# Tuning a helical minibinder against ciliary neurotrophic factor

The target is ciliary neurotrophic factor from Otophysi, possibly just one domain of the protein.

Target sequence: MASKEKTVALARLLHEDCTQLLELYTTRETLPSNSVSGSQLVSIPPLTPQLSSTEKICFLHAALRACLHLMDKAITREDTMFPDIPEDEYIKQRKTVRDRLSHLVFSTERLLVGQKRFDAEVQQKYLDYI

Starting binder, 72 residues: SFEEKLKEQSKFYQKELKEAEKALDESSDDDDDDDDDDESERSIELILELHIYYLIFELDVFIQVVLNRRPQ

Structure prediction before any mutation:
């Protein structure tokens, strides 16, 4: 329970950090509002009501991992194109977002592992009781 | 258009998040009953899903902007 609430807190913080990152980027760079294609690079499988909590977290974890790989690719490309950028507010925020995204990937992975161990312990306790 | 879709998605997720967080605040504020944890768990899970869904949307936008940028 505490780890799930910790993961929510991390996701909330990362969500806010991502919003700020977009704002910092658009303030720093003057680009057209239509610079983004109509389709997303990261597909999130449908989170239908039939899925268990574990299945939903598994899908979200996979999407977060894909996002982390693309984020690292974007950072590398930007650093290659502009190698002399000083460590300003944007660069610090970009790093914060990337690091927190990595932590969220790890946190969602821990939920999957923790859920399995907790379920096994509960099942064993029941078997021991009878 | 794409810009209109972005605005619609942002409004939708922000509204859903505010409602889910309000529901969670009300349940955690007044009750000390341990057996009501299933409803709080579902609210926590919904909040997690909404945050992750929207942050991935925002990161996807950022990644596309960076990857499509020309060197100058």
């Amino acid at each position: 329970m505490a780890s799930k609430e910790k993961t929510v807190a991390l996701a909330r913080l990362l969500h806010e950090d991502c919003t700020q990152l977009l704002e910092l980027y658009t303030t720093r760079e003057t680009l057209p509002s239509n610079s983004v294609s109509g389709s997303q690079l990261v597909s999130i499988p449908p989170l239908t009501p039939q899925l268990s909590s574990t299945e939903k977290i598994c899908f979200l974890h996979a999407a977060l991992r894909a996002c982390l790989h693309l984020m690292d690719k974007a950072i590398t490309r930007e650093d290659t194109m502009f190698p002399d950028i000083p460590e300003d507010e944007y660069i610090k925020q970009r790093k914060t977002v990337r690091d927190r995204l990595s932590h969220l990937v790890f946190s969602t992975e821990r939920l999957l592992v923790g859920q399995k161990r907790f379920d096994a312990e509960v099942q064993q306790k029941y078997l021991d009781y009878i | 258009s794409f810009e209109e879709k972005l605005k619609e998605q942002s409004k939708f997720y922000q509204k859903e998040l505010k409602e889910a967080e309000k529901a969670l605040d009300e349940s955690s504020d007044d009750d000390d009953d341990d057996d009501d944890d299933d409803e709080s768990e579902r609210s926590i899970e919904l909040i997690l899903e909404l945050h992750i869904y929207y942050l991935i949307f925002e990161l996807d936008v950022f990644i596309q902007v960076v990857l499509n940028r020309r060197p100058q």

Every structure here is a model, and every change in binding is predicted rather than measured.

The binder has two helices, and the second makes most of the contacts. Its acidic start meets the target's K4. Its middle lays I52, L55, I56, L59 and F62 along a largely nonpolar stretch of the target's helices, while the binder's D60 and Q64 hydrogen bond to a long target loop. At the far end, the binder's R69 pairs with the target's E29. Below, a "position" always belongs to the binder.

## Round 1: position 65

Replacing V with L at position 65 is predicted to be helpful. The valine touches the target's Y25 and L31; the leucine keeps Y25 and trades L31 for V36. The longer side chain probably spans the gap between target helix and loop more fully. This design becomes the running best.

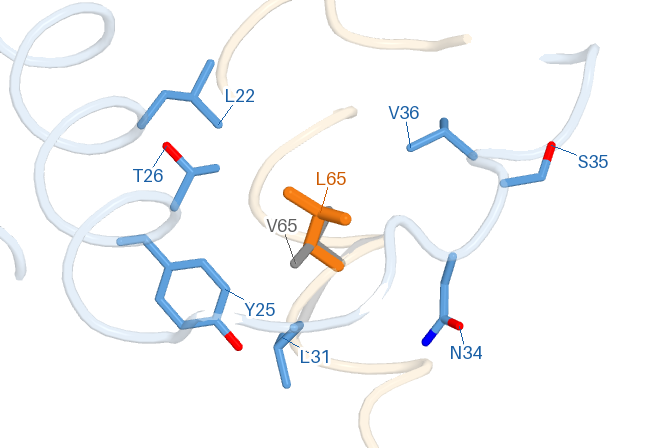
V to L at position 65, with the old side chain in gray, the new one in orange, and target residues including Y25, L31 and V36 in blue. The close-ups each come from a single predicted structure, whose polar contacts are dashed; only those that persist from model to model count as bonds in the text.

## Round 2: position 58

With E to K at position 58, the design ranks lower. The glutamate lies against the target's C18, T19 and L22 and hydrogen bonds to both the side chain and backbone of T19. Lysine keeps the side-chain bond, but loses the backbone bond and C18 as it shifts toward H15. The poorer fit or the reversed charge may be responsible. The glutamate stays.

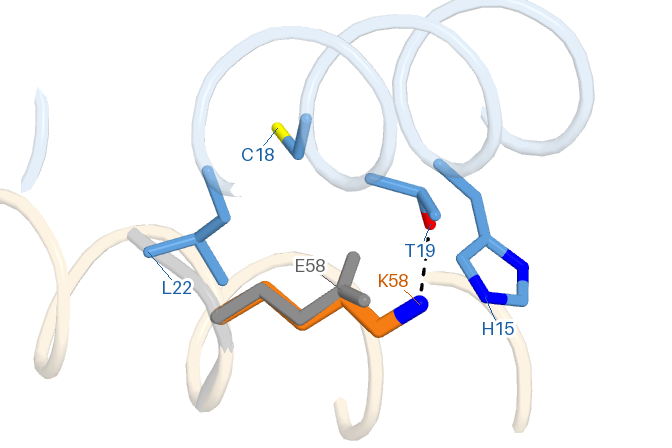
E to K at position 58, beside the target's H15, C18, T19 and L22.

## Round 3: positions 56 and 59

I to A at position 56, together with L to Y at position 59, is predicted to be harmful. The isoleucine sits among the target's V42, I44, A63 and L64, whereas alanine only grazes I44. Tyrosine at 59 gains hydrogen bonds to the backbone of the target's C67 and M71 but gives up C18. An emptied pocket and a crowded one are both plausible causes, and neither replacement is kept.

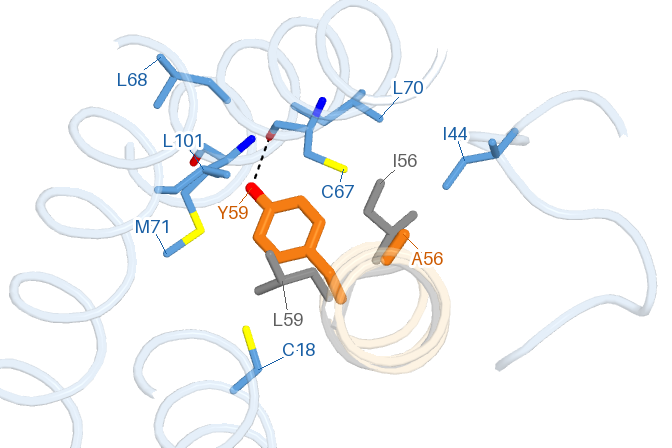
I to A at position 56 and L to Y at position 59, with the target's C18, I44, C67, M71 and L101.

## Round 4: positions 57 and 60

This round pairs F to S at position 57 with D to M at position 60, and it ranks lower. Position 57 has little target contact either way. The aspartate, however, hydrogen bonds to the backbone of the target's L41 and V42, and methionine offers only a contact with L70. I suspect the released loop matters most, though the phenylalanine could also support the binder's own fold. Both are dropped.

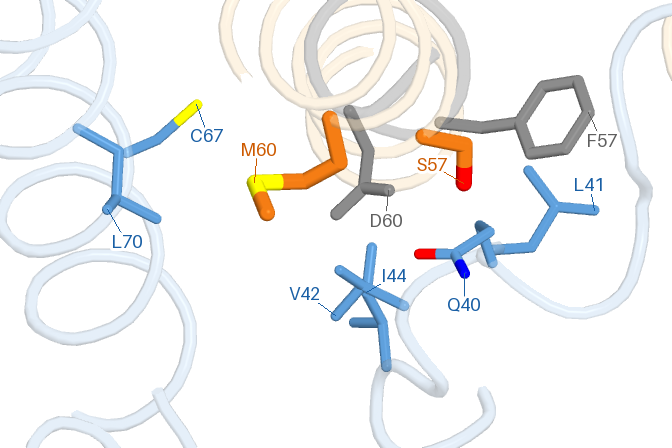
F to S at position 57 and D to M at position 60, near the target's Q40, L41, V42 and L70.

## Round 5: positions 3 and 49

Changing E to H at position 3 and E to L at position 49 is predicted to be harmful. Position 3 makes no consistent contact before or after. In the running best, the binder's E49 touches the target's L47 and forms a salt bridge with K56; leucine trades both for L60. That may be a poor exchange, although position 3 cannot be cleared of blame. Both glutamates remain.

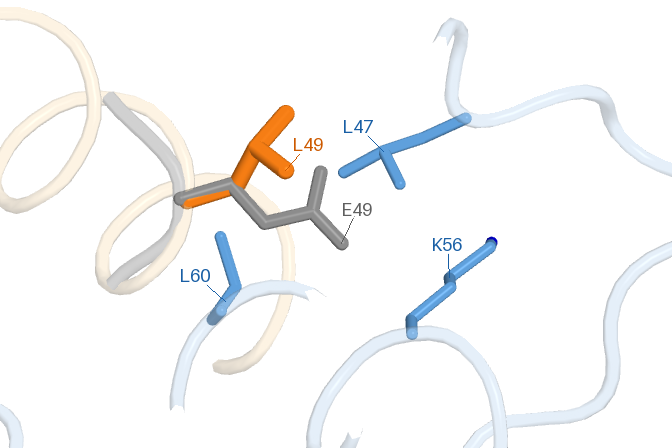
E to L at position 49, with the target's L47, K56 and L60.

## Round 6: positions 53 and 70

The design with Y to Q at position 53 and R to I at position 70 ranks higher. Glutamine holds on to the target's I44 but loses the tyrosine's contact with L47 and its hydrogen bond to the P45 backbone. At 70, the arginine only brushes the target's M81, while isoleucine nestles against R77, E78, M81 and F82, its backbone hydrogen bonding to R77. This new anchor is the likelier source of the gain, but it is not tested alone. Both replacements enter the running best.

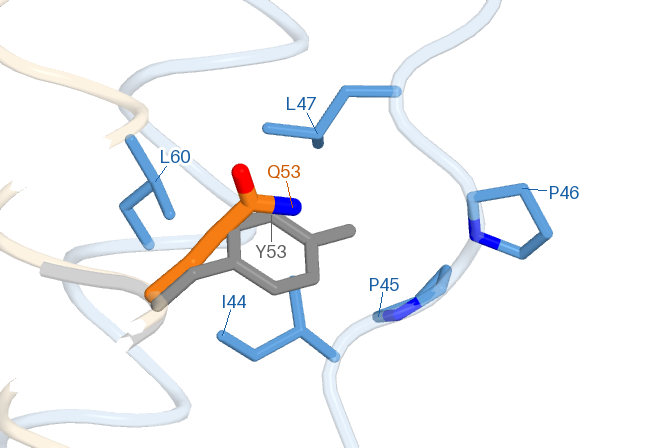
Y to Q at position 53, with the target's I44, P45 and L47.

## Round 7: position 45

E to Q at position 45 is predicted to be harmless, with no clear gain. The salt bridge to the target's K4 becomes a hydrogen bond, and the hydrogen bond to S53 gives way to contacts with S53 and I57. A neutral polar group seems sufficient here, perhaps because the binder's E41 also pairs with K4. The running best is unchanged.

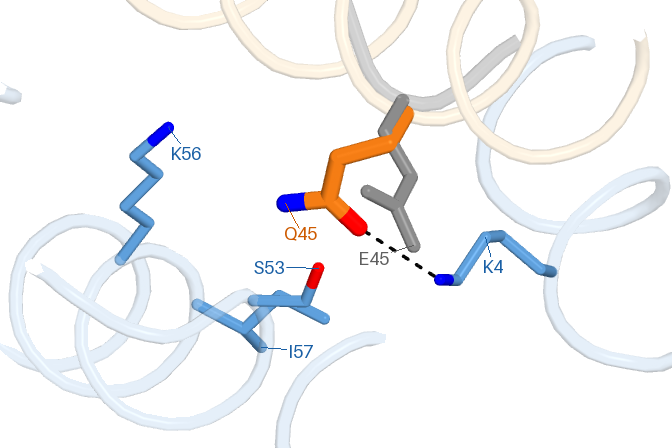
Position 45 as E and as Q, among the target's K4, S53, K56 and I57.

## Round 8: positions 52 and 66

Combining I to K at position 52 with V to A at position 66 ranks far lower. The isoleucine rests on the target's L60 and L64; lysine loses L64 and brings a charge to a greasy site. Alanine at 66 gives up the target's Y25 and A74, although its backbone gains a hydrogen bond to R77. Burying a charge and removing nonpolar bulk could each be costly. The pair is discarded.

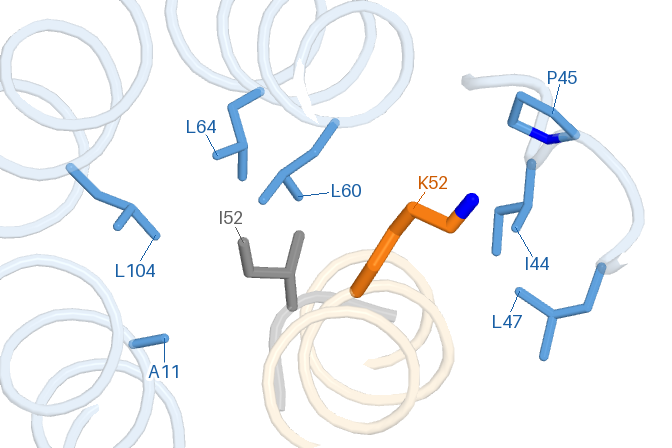
I to K at position 52, with target residues including L47, L60 and L64.

## Round 9: positions 54 and 63

Y to T at position 54, with I to M at position 63, is predicted to be harmful. Threonine still touches the target's H15, and methionine keeps L70 and M71 while losing L41. The nearby binder residue E58 also slips off the target's C18 and L22. These modest shifts do not single out a cause, and neither replacement carries forward.

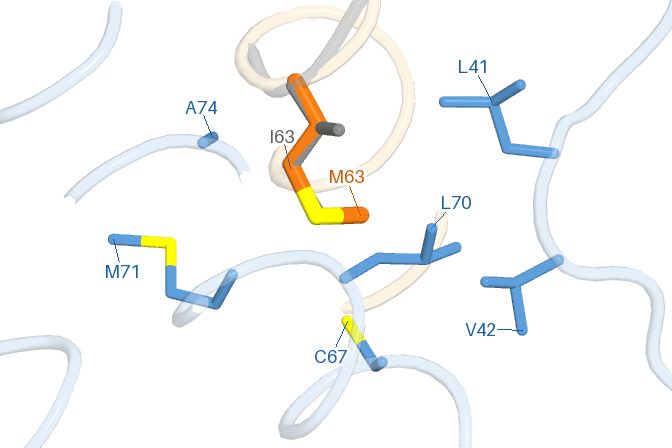
I to M at position 63, beside the target's L41, L70 and M71.

## Round 10: positions 48 and 51

With L to Y at position 48 and H to N at position 51, the design ranks about level with the running best. Tyrosine keeps the target's T7 and V8, reaches L60 and hydrogen bonds to T108. Asparagine preserves the hydrogen bond to the target's H15 but lies less closely against it. Both may be neutral, or their effects may cancel. Neither is adopted.

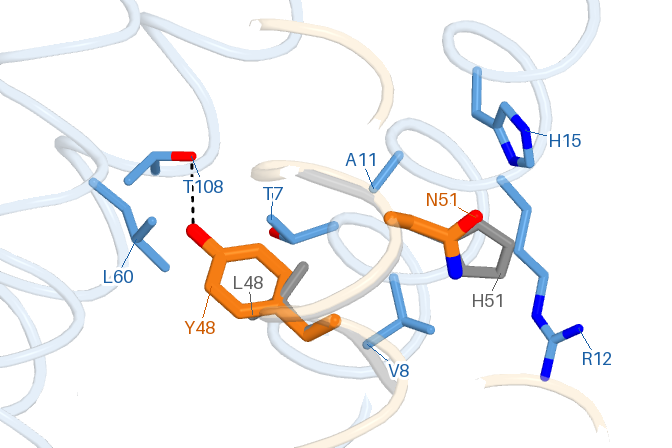
L to Y at position 48 and H to N at position 51, with the target's T7, V8, H15, L60 and T108.

## Round 11: position 63

Shortening I to V at position 63 is predicted to be harmless. Valine keeps the target's L70, loses L41 and M71, and picks up A74. A smaller branched, nonpolar side chain apparently serves about as well, so the lost L41 contact alone is unlikely to explain round 9. The running best retains isoleucine.

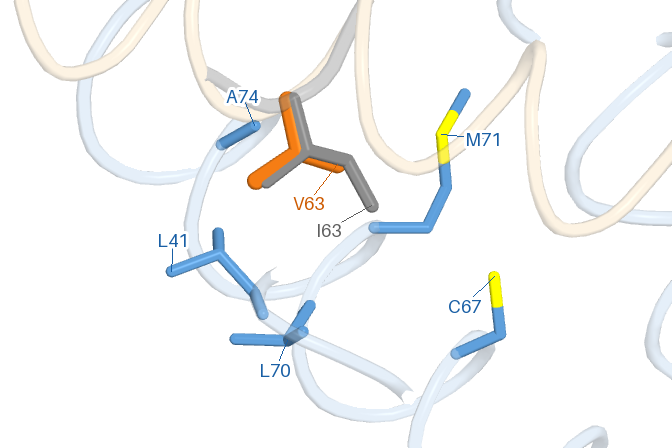
I to V at position 63, surrounded by the target's L41, L70, M71 and A74.

## Round 12: positions 60 and 62

D to Y at position 60 plus F to Y at position 62 is predicted to be very harmful. Tyrosine at 60 contacts the target's V42, C67 and L70 but forfeits the backbone hydrogen bonds to L41 and V42. Tyrosine at 62 stays in the phenylalanine's pocket, losing the target's L22 and R94 while adding a hydrogen bond to Y90. The echo of round 4 points toward the missing aspartate, without proving it. Both are set aside.

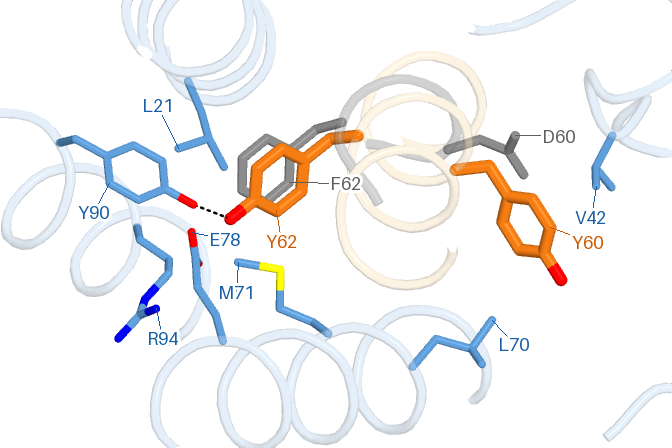
D to Y at position 60 and F to Y at position 62, with the target's L21, V42, L70, M71 and Y90.

## Round 13: positions 53 and 63

Making Q to V at position 53 and I to K at position 63 leaves the design ranking far lower. Position 53 touches the target's I44 either way. Lysine at 63 loses the target's L41 and hydrogen bonds to the backbone of C67, amid L70 and M71. One carbonyl is probably poor compensation for a charge in such nonpolar surroundings, though the valine may contribute. Neither is retained.

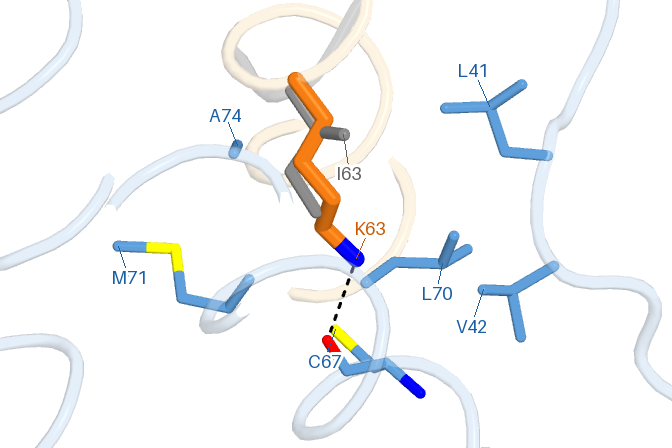
I to K at position 63, with the target's L41, C67, L70 and M71.

## Round 14: positions 51 and 62

H to L at position 51, together with F to Y at position 62, is predicted to be helpful. Leucine stays against the target's A11 and R12 and lets go of H15, hydrogen bond included. Tyrosine again bonds to the target's Y90 and loses R94, but this time keeps L22. The start of the binder also gains contacts with the target's L31 and S33. Credit cannot be divided, but tyrosine at 62 is evidently compatible with a gain, which strengthens the case against position 60 in round 12. Both replacements join the running best.

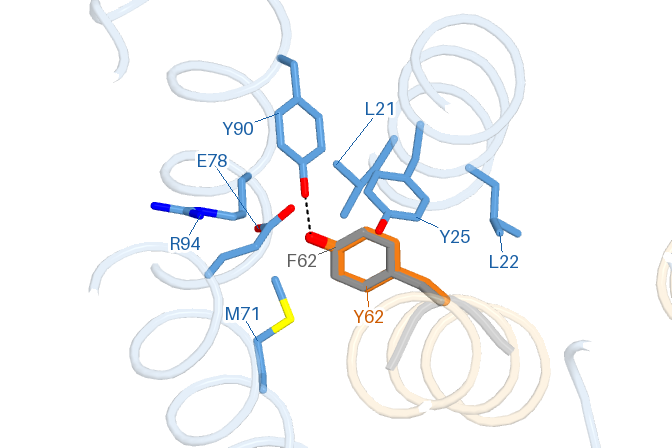
F to Y at position 62, among the target's L21, L22, Y25, M71 and Y90.

## Round 15: position 52

After I to V at position 52, the design ranks about the same. Valine still reaches the target's L60 and L64. Set beside round 8, this suggests that nonpolar character matters more here than exact size. The isoleucine stays.

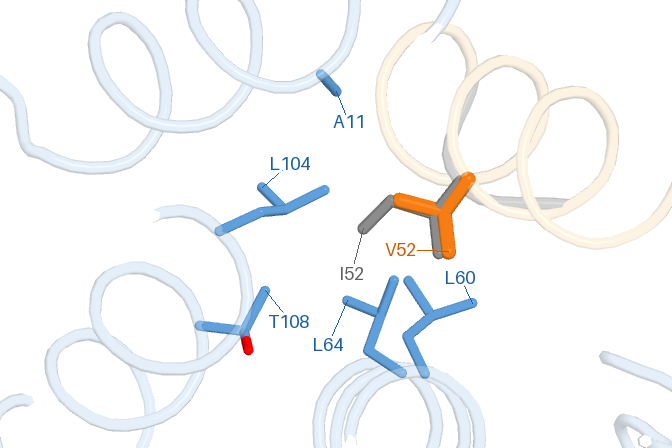
I to V at position 52, next to the target's L60 and L64.

## Round 16: positions 60 and 70

The combination of D to V at position 60 and I to Q at position 70 ranks lower. Valine touches the target's I44 but cannot make the aspartate's hydrogen bonds to the loop. Glutamine abandons the target's R77, E78 and F82 and only skims M81. Either loss could account for the result, and the running best stands.

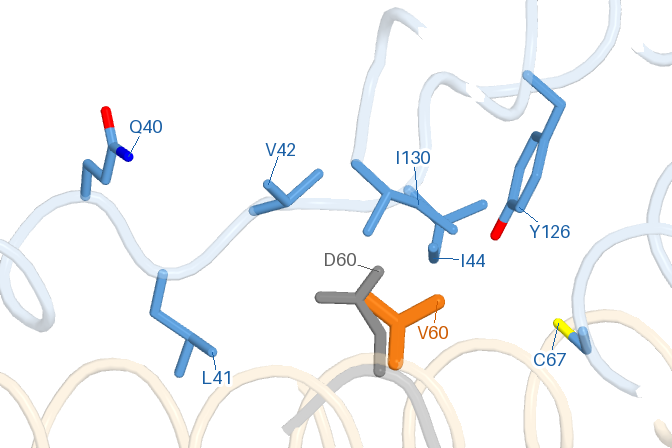
D to V at position 60, by the target's Q40, L41, V42 and I44.

## Round 17: position 55

L to I at position 55 is predicted to be harmless, though no improvement. Isoleucine keeps the target's A11, L14 and H15 and loses L104, a contact that appears dispensable. The leucine is kept.

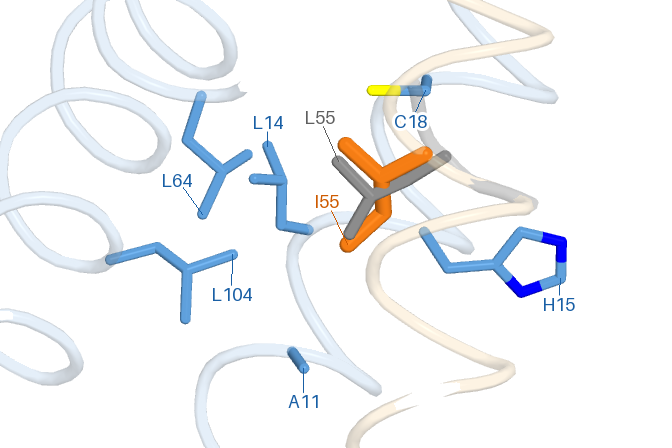
L to I at position 55, with the target's A11, L14, H15 and L104.

## The resulting design

The best design overall comes from round 14. It ranks far higher than the start, and its interface is modelled with confidence. It carries H to L at position 51, Y to Q at 53, F to Y at 62, V to L at 65 and R to I at 70.

Final sequence: SFEEKLKEQSKFYQKELKEAEKALDESSDDDDDDDDDDESERSIELILELLIQYLIFELDVYIQLVLNRIPQ

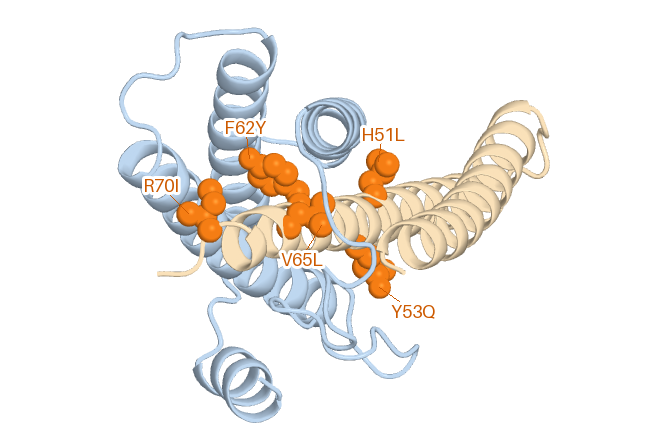
The whole final complex, with the target in pale blue, the binder in pale orange and side chains that differ from the start as orange spheres.

## What this target wants

The predictions favor a nonpolar stripe along the binder's second helix, through positions 52, 55, 56, 59, 63 and 66. Valine can stand in at 52 or 63, and isoleucine at 55. Leucine at 65, reaching the target's Y25 and V36, is the only gain traced to a single replacement. Isoleucine at 70, tyrosine at 62, leucine at 51 and glutamine at 53 are favored as members of pairs.

Among polar residues, the models favor aspartate at 60, gripping the backbone of the target's L41 and V42; every design without it ranks lower, though each has a second change. Glutamate is preferred over lysine at 58 and probably over leucine at 49, while 45 accepts glutamate or glutamine.

The predictions argue against lysine at 52 or 63, alanine at 56 or 66, and tyrosine at 59, all on evidence from paired replacements. A new hydrogen bond does not appear to make up for disturbing this nonpolar core.